Designing a minibinder for a streptococcal Bsp-like repeat protein

How does a binder cover exposed aromatic rings when charged side chains lie all around them? That is the problem posed by this site on the GBS Bsp-like repeat-containing protein from Streptococcus, where strands and neighbouring loops mix greasy and polar groups.

Target sequence: QKAFAEYSTGKPNVPVSEDLSIDVDKSAGTFTITAKNLKGFENYKEIKIPFWSHAKGMDDIKWYTPVRQSDGSYKVVAKAIDHENVDGRYEGQIFYYDAQGQRKFVQKAFAEYSTGKP

The starting design is an 85-residue minibinder that lays two helices against the site.

Starting sequence: HMSPAAIRAQIRRLKRQKKEVIPIMRVLENRQEQLEEQMAQSQSQQQNQQLQQKIEQIQKPMTVLLGETEKIDDEMAALEAMLKS

This is the structural model for those sequences.
């Protein structure tokens, strides 16, 4: 969340992500959502990322399951067309699910998307 | 074992349930955005700490409601798969 607000955690029993980013590719119409430097996730069941546009008031919310990369990061690609291809701010949040299945919020990030013209 | 008609009816009920949750999340999202804008403009450490506490209080119910949308989406996906089998 370095583009909009600072995020940090000092909580010892909660997984942390030091870098959640959303890269926009306007020509492909995609958002690449990357969670890097995940720590404390050794005993979690899964990670999920809800993603939605602010312009449509969350009607387009979809839940993504990122794929672990060889460098230890987690990545998923969302298509703008699956979110009504609207201009404006998009939001992604990262959640982990502990061994008891409890959903825990970790971090959020924003991206600005533009189709290039009105 | 559900009939195809019963499966489609349940999918319609889940879509309605999701539509009922979304306006509540919009209210929370709008309030959280206002607080974040206030934090971005503030130079006071005390005010930023208070604003951060309010944002955390909003995030708790938001996390619950987001989880409800996930559950609804998972149930609909399972029902859609039954229609294809």
């Amino acid at each position: 969340q370095k583009a909009f607000a600072e995020y940090s955690t000092g909580k010892p029993n909660v997984p942390v992500s030091e870098d959640l980013s959303i890269d926009v590719d306007k020509s492909a119409g995609t958002f690449t959502i990357t969670a890097k430097n995940l720590k404390g996730f050794e005993n979690y069941k899964e990670i999920k990322i809800p993603f939605w546009s602010h312009a449509k008031g969350m009607d387009d919310i979809k839940w993504y399951t990122p794929v672990r990369q060889s460098d230890g990061s987690y990545k998923v690609v969302a298509k703008a067309i699956d979110h009504e291809n609207v201009d404006g701010r998009y939001e992604g949040q990262i959640f982990y699910y502990d061994a008891q299945g409890q959903r825990k919020f970790v971090q959020k990030a924003f991206a600005e998307y533009s189709t290039g013209k009105p | 074992h559900m009939s195809p008609a019963a499966i489609r009816a349940q999918i319609r009920r889940l879509k309605r349930q999701k539509k009922e949750v979304i306006p509540i999340m919009r209210v929370l999202e709008n309030r959280q955005e206002q607080l974040e804008e206030q934090m971005a403009q503030s130079q006071s450490q005390q005010q930023n700490q208070q604003l951060q506490q309010k944002i955390e209080q909003i995030q708790k119910p938001m996390t619950v409601l987001l989880g409800e949308t996930e559950k609804i989406d998972d149930e609909m996906a399972a029902l859609e798969a039954m229609l294809k089998s």

All structures and binding effects here come from computation rather than experiment, so they may be mistaken. Each variant makes substitutions in the parent sequence, meaning the best binder so far.

1. What happens when K18G, R26I and E33R enter the first helix together? Result: Predicted affinity falls sharply. In the parent sequence, K18 grazes the target's I61, R26 rests on its G57, and E33 forms a salt bridge with its R89. The variant cannot be placed reliably. Facing one arginine with another may hurt, as may a helix-loosening glycine, but their effects cannot be separated.

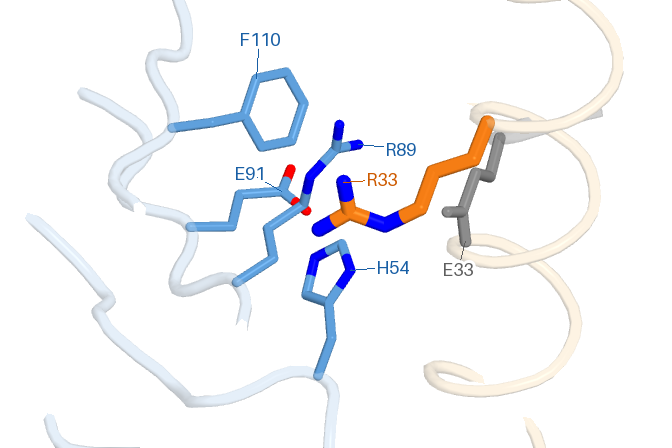
E33R near target H54, R89, E91 and F110, overlaid on the parent's pose, with the old side chain gray, the new one orange and target residues blue. Throughout, dashed lines are the polar contacts of just the one model drawn; the text follows the consensus of the predictions, so the two can differ.

2. How do L66F and E70D, both chemically conservative, fare in the second helix? Result: The variant ranks far lower. Binder L66 normally nestles against target W52, W63 and F95, while binder E70 pairs with target K48 and R103 and hydrogen-bonds to Y97. No dependable complex emerges, perhaps because the ring is too bulky or the shorter acid cannot reach.

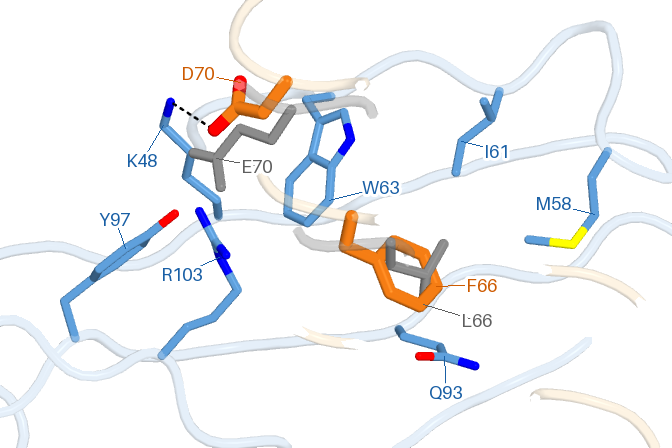
L66F and E70D with target residues including K48, W63, Y97 and R103.

3. Does T63N, an exchange of small polar residues, matter? Result: This design is expected to be a much weaker binder. The threonine lies against target F95 and R103, whereas the variant's position is uncertain. Asparagine's wider amide may fit poorly beside the ring.

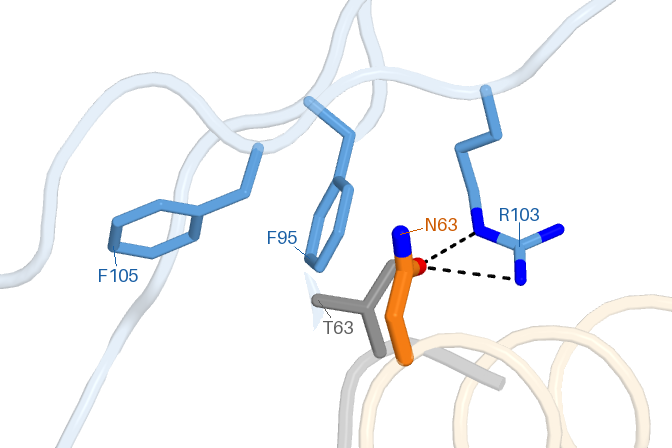
T63N beside target F95, R103 and F105.

4. What does Q32D do in the first helix? Result: Predicted affinity rises. Glutamine only brushes the target's K108, but aspartate forms a salt bridge with it, and this charge pairing probably explains the gain. Q32D joins the parent sequence.

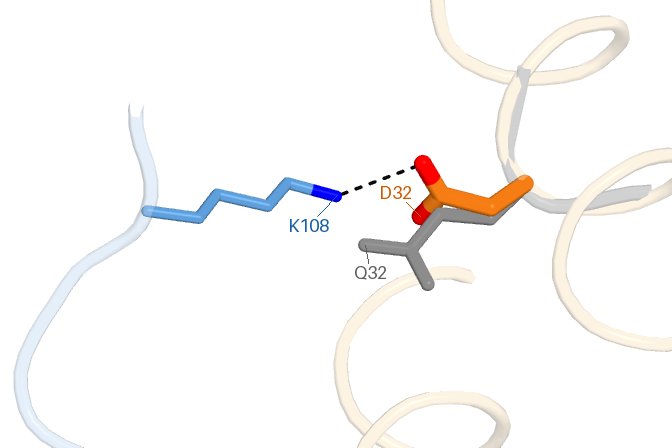
Q32D beside target K108.

5. What follows from combining E29S, E33G and M62E? Result: The variant is predicted to bind far worse. Binder E29 and E33 both hydrogen-bond to target H54 in the current parent, and their small replacements hardly reach the surface. The new E62 pairs with target K108 but also approaches the target's acidic E91. Contacts made by binder R26, E36 and T69 disappear too, suggesting a broadly loosened interface.

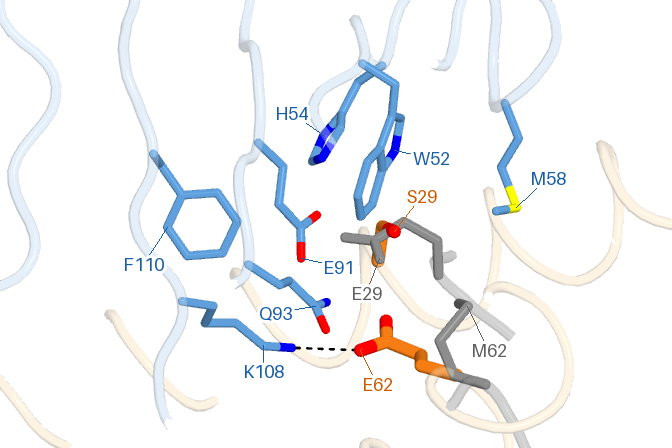
E29S and M62E with target residues including W52, H54, E91 and K108.

6. How does the second helix respond to Q59E, T63S and E70L? Result: Predicted affinity decreases steeply. The parent's Q59 hydrogen-bonds to target Q93 and leans on F105, and its T63 meets target F95 and R103. The variant has no trustworthy binding geometry. Leucine cannot reproduce the salt bridges of binder E70, a plausible cost, though any of the substitutions could contribute.

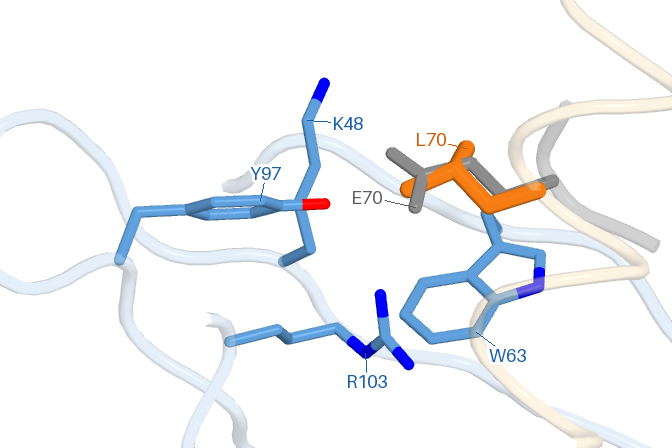
E70L among target K48, W63, Y97 and R103.

7. What if two acids become amides, through D32Q and D73N? Result: The design ranks lower. Binder position 32 trades its salt bridge to target K108 for a hydrogen bond. Position 73, previously in marginal contact, now hydrogen-bonds to the backbone of target I61, and binder K18, I22 and T69 gain contacts. Losing the charge pair may outweigh these additions.

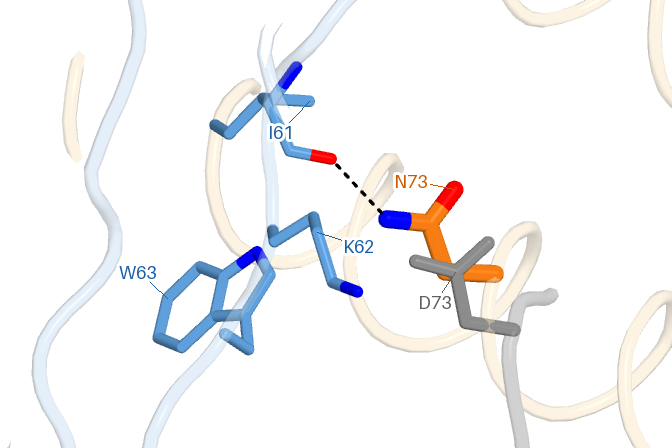
D73N near target I61, K62 and W63.

8. What is the effect of E36V on its own? Result: Predicted affinity is essentially unchanged. The glutamate's salt bridge with target K108 gives way to valine packing against target Y7. The exchange may be even because binder D32 already supplies a partner for that lysine. The parent sequence keeps E36.

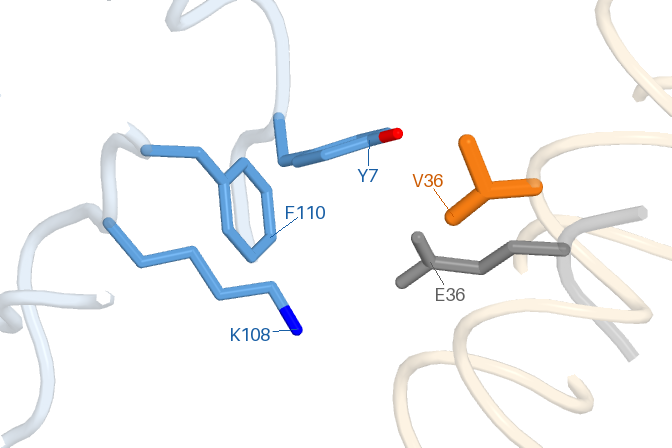
E36V with target Y7, K108 and F110.

9. Where do R26Q, E29H and G67E take the design? Result: It is expected to be a far weaker binder. In the parent, R26 hydrogen-bonds to the backbone of target G57, E29 engages target H54, and G67 skims target W63 and R103. The variant finds no reliable placement, so lost hydrogen bonds and crowding at position 67 both remain possible causes.

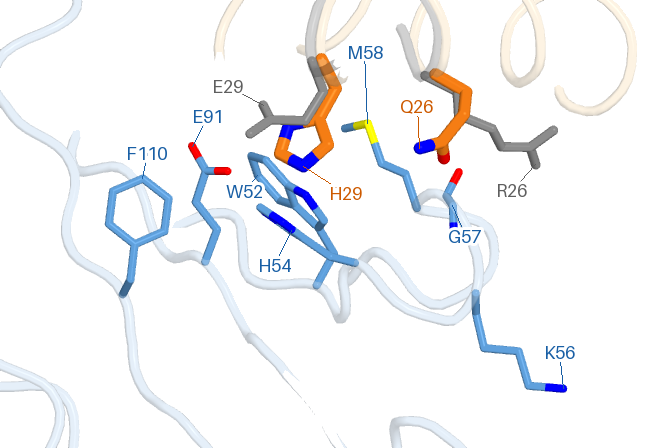
E29H and R26Q overlaid on the parent's pose, near target W52, H54, G57 and E91.

10. And what about G67D alone? Result: Predicted affinity falls a long way. With target R103 close to the glycine, an acid might seem attractive, yet no convincing complex forms. Glycine's lack of a side chain may be what lets the helix sit close to target W63 and R103.

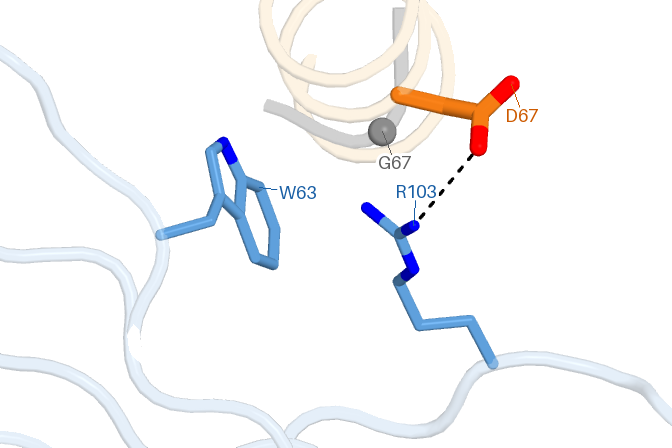
G67D beside target W63 and R103.

11. How does E70Y, which puts a ring beside the target's W63, compare? Result: It ranks much lower. Tyrosine keeps the contact with that tryptophan but gives up the salt bridges to target K48 and R103 and the hydrogen bond to Y97. New packing between binder M62 and target W52 apparently cannot make up for this polar network.

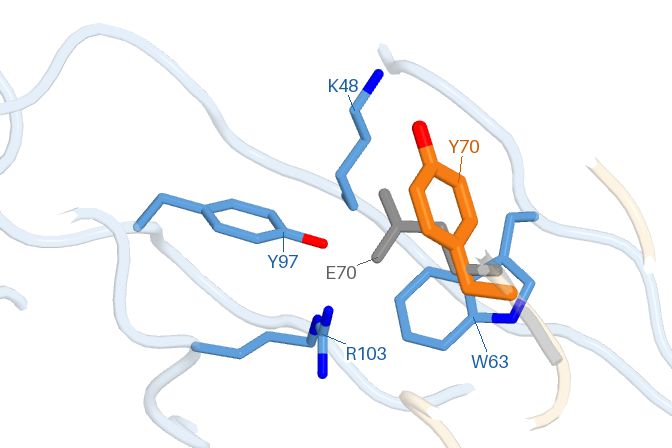
E70Y among target K48, W63, Y97 and R103.

12. What comes of pairing D32Q with the charge reversal E70K? Result: The variant is predicted to bind worse. Binder Q32 offers target K108 a hydrogen bond in place of a salt bridge. K70 loses the glutamate's polar partners and brings a positive charge near target K48. Its flexible chain does lie along target K48 and W63, which may soften the penalty.

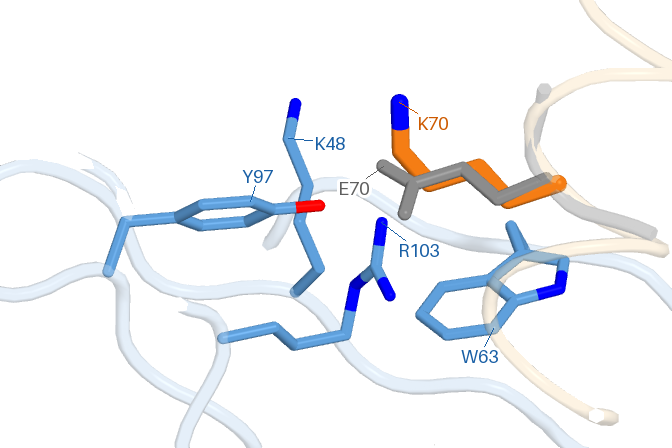
E70K among target K48, W63, Y97 and R103.

13. What does E29P do within the first helix? Result: Predicted affinity decreases greatly. The glutamate's hydrogen bond and packing with target H54 vanish, proline makes no lasting contact, and the binder shifts. Proline lacks the backbone hydrogen that a helix relies on, so distortion may matter as much as the missing side-chain interactions.

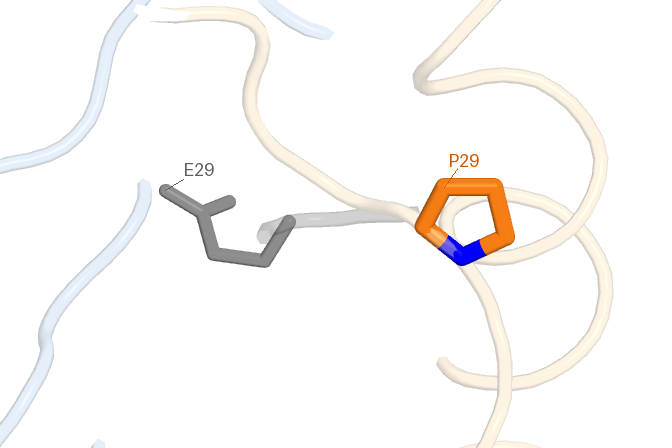
E29P, with the parent binder overlaid on the variant's pose.

14. How do R26E, Q59R and E70L act together? Result: A much weaker binder is expected. E26 stays on the target loop, its backbone partner moving from G57 to M58. R59 loses the hydrogen bond to target Q93 and approaches the like-charged K108, while L70 retains only the contact with target W63. Binder E29 also leaves target H54 for K108, and binder L66 parts from target W52, so no single cause stands out.

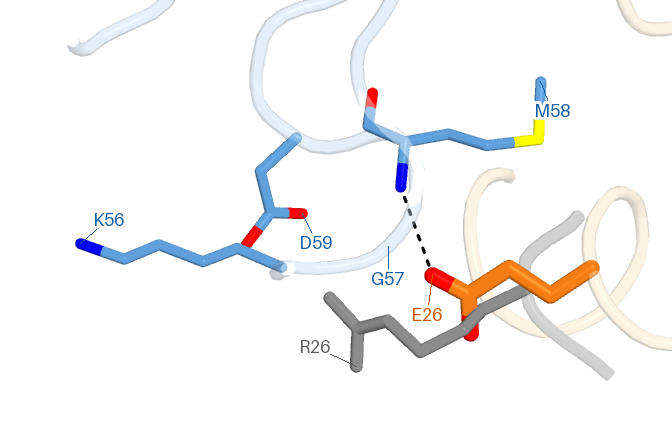
R26E beside target K56, G57, M58 and D59.

15. What happens when E70A trims the side chain to a methyl group? Result: Predicted affinity falls. Alanine still touches target W63, but the links to target K48, R103 and Y97 are gone. Tyrosine loses the same links at greater cost, which suggests that bulk adds a penalty of its own.

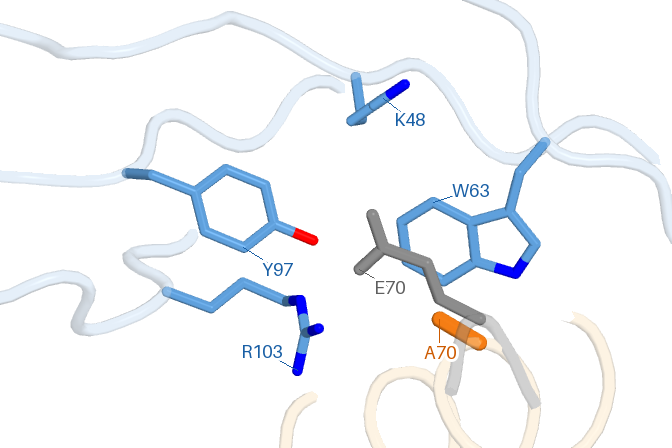
E70A among target K48, W63, Y97 and R103.

16. What about E33L and K71D, one in each helix? Result: This variant ranks higher. Leucine rests against target H54, replacing a hydrogen bond. Where the binder's lysine had no consistent partner, D71 forms a salt bridge with target R103. Binder E29 also gains a hydrogen bond to target W52, and E36 meets target F110, although E70 now lies near the target's acidic E46. Either substitution could drive the gain, and both enter the parent sequence.

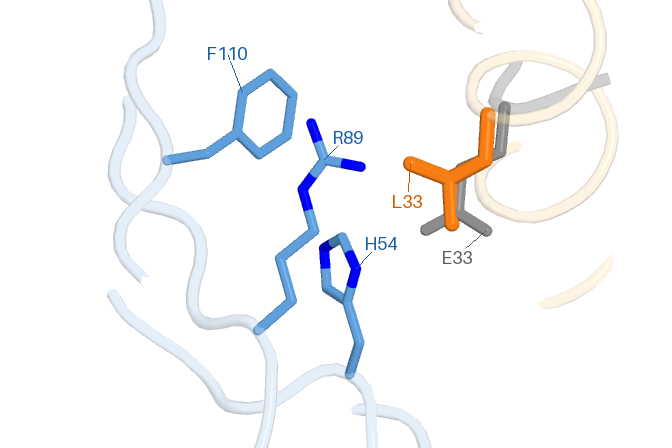
E33L with target H54, R89 and F110.

17. What do R26K, E36V and T63S do in combination? Result: Predicted affinity increases. Whereas arginine lay against target G57, lysine hydrogen-bonds to the backbone of target H54 and K56, whose carbonyls suit its amino group. V36 gives up the salt bridge to target K108 but stays against F110, and S63 preserves the contact with target F95. The new loop bonds are a plausible source of the gain, though R26K is never tested alone. All three substitutions are kept.

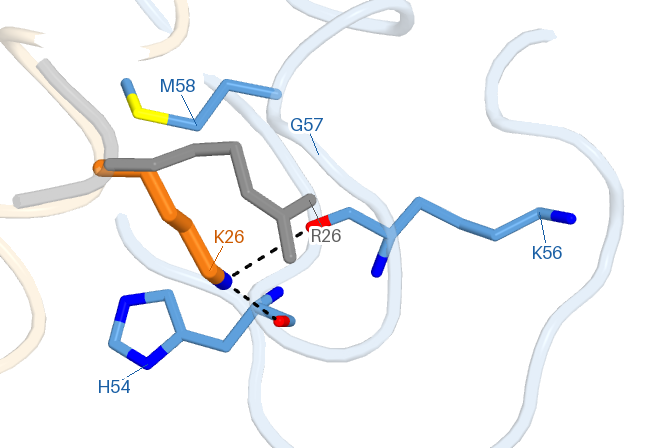
R26K beside target H54, K56, G57 and M58.

Variant 17 is the best design overall, carrying R26K, Q32D, E33L, E36V, T63S and K71D. It ranks far higher than the start, and its interface is modelled with confidence.

Final sequence: HMSPAAIRAQIRRLKRQKKEVIPIMKVLENRDLQLVEQMAQSQSQQQNQQLQQKIEQIQKPMSVLLGETEDIDDEMAALEAMLKS

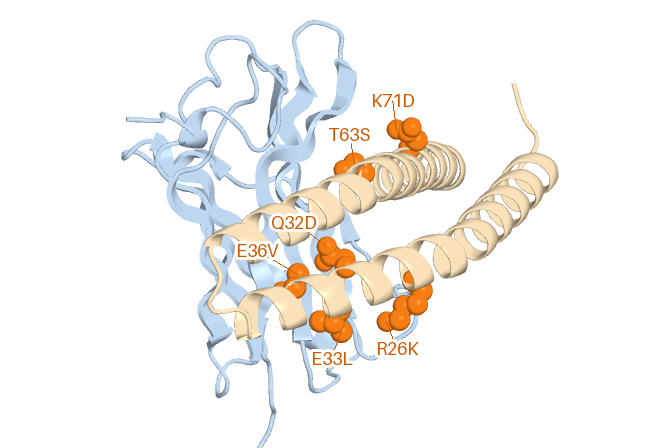
The final complex, with the target pale blue, the binder pale orange and side chains that differ from the start as orange spheres.

The predictions favor a binder that covers the target's aromatic patch and places acids at the basic residues around it. Binder L66 sits on target W52, W63 and F95, while binder I22 and M25 cover target M58. Glutamate is preferred at position 70, where it reaches target K48, R103 and Y97. Aspartate at 32 pairs with target K108, and aspartate at 71, tested only in combination, pairs with target R103.

Around this core, the favored design uses K26 for the target's loop backbone, E29 for its W52 and H54, and Q59 for its Q93 and F105. Positions 33 and 36 accept leucine and valine, and position 63 accepts threonine or serine. The predictions argue against asparagine at 63, proline at 29, an acid in place of G67, and any of the tested replacements for E70.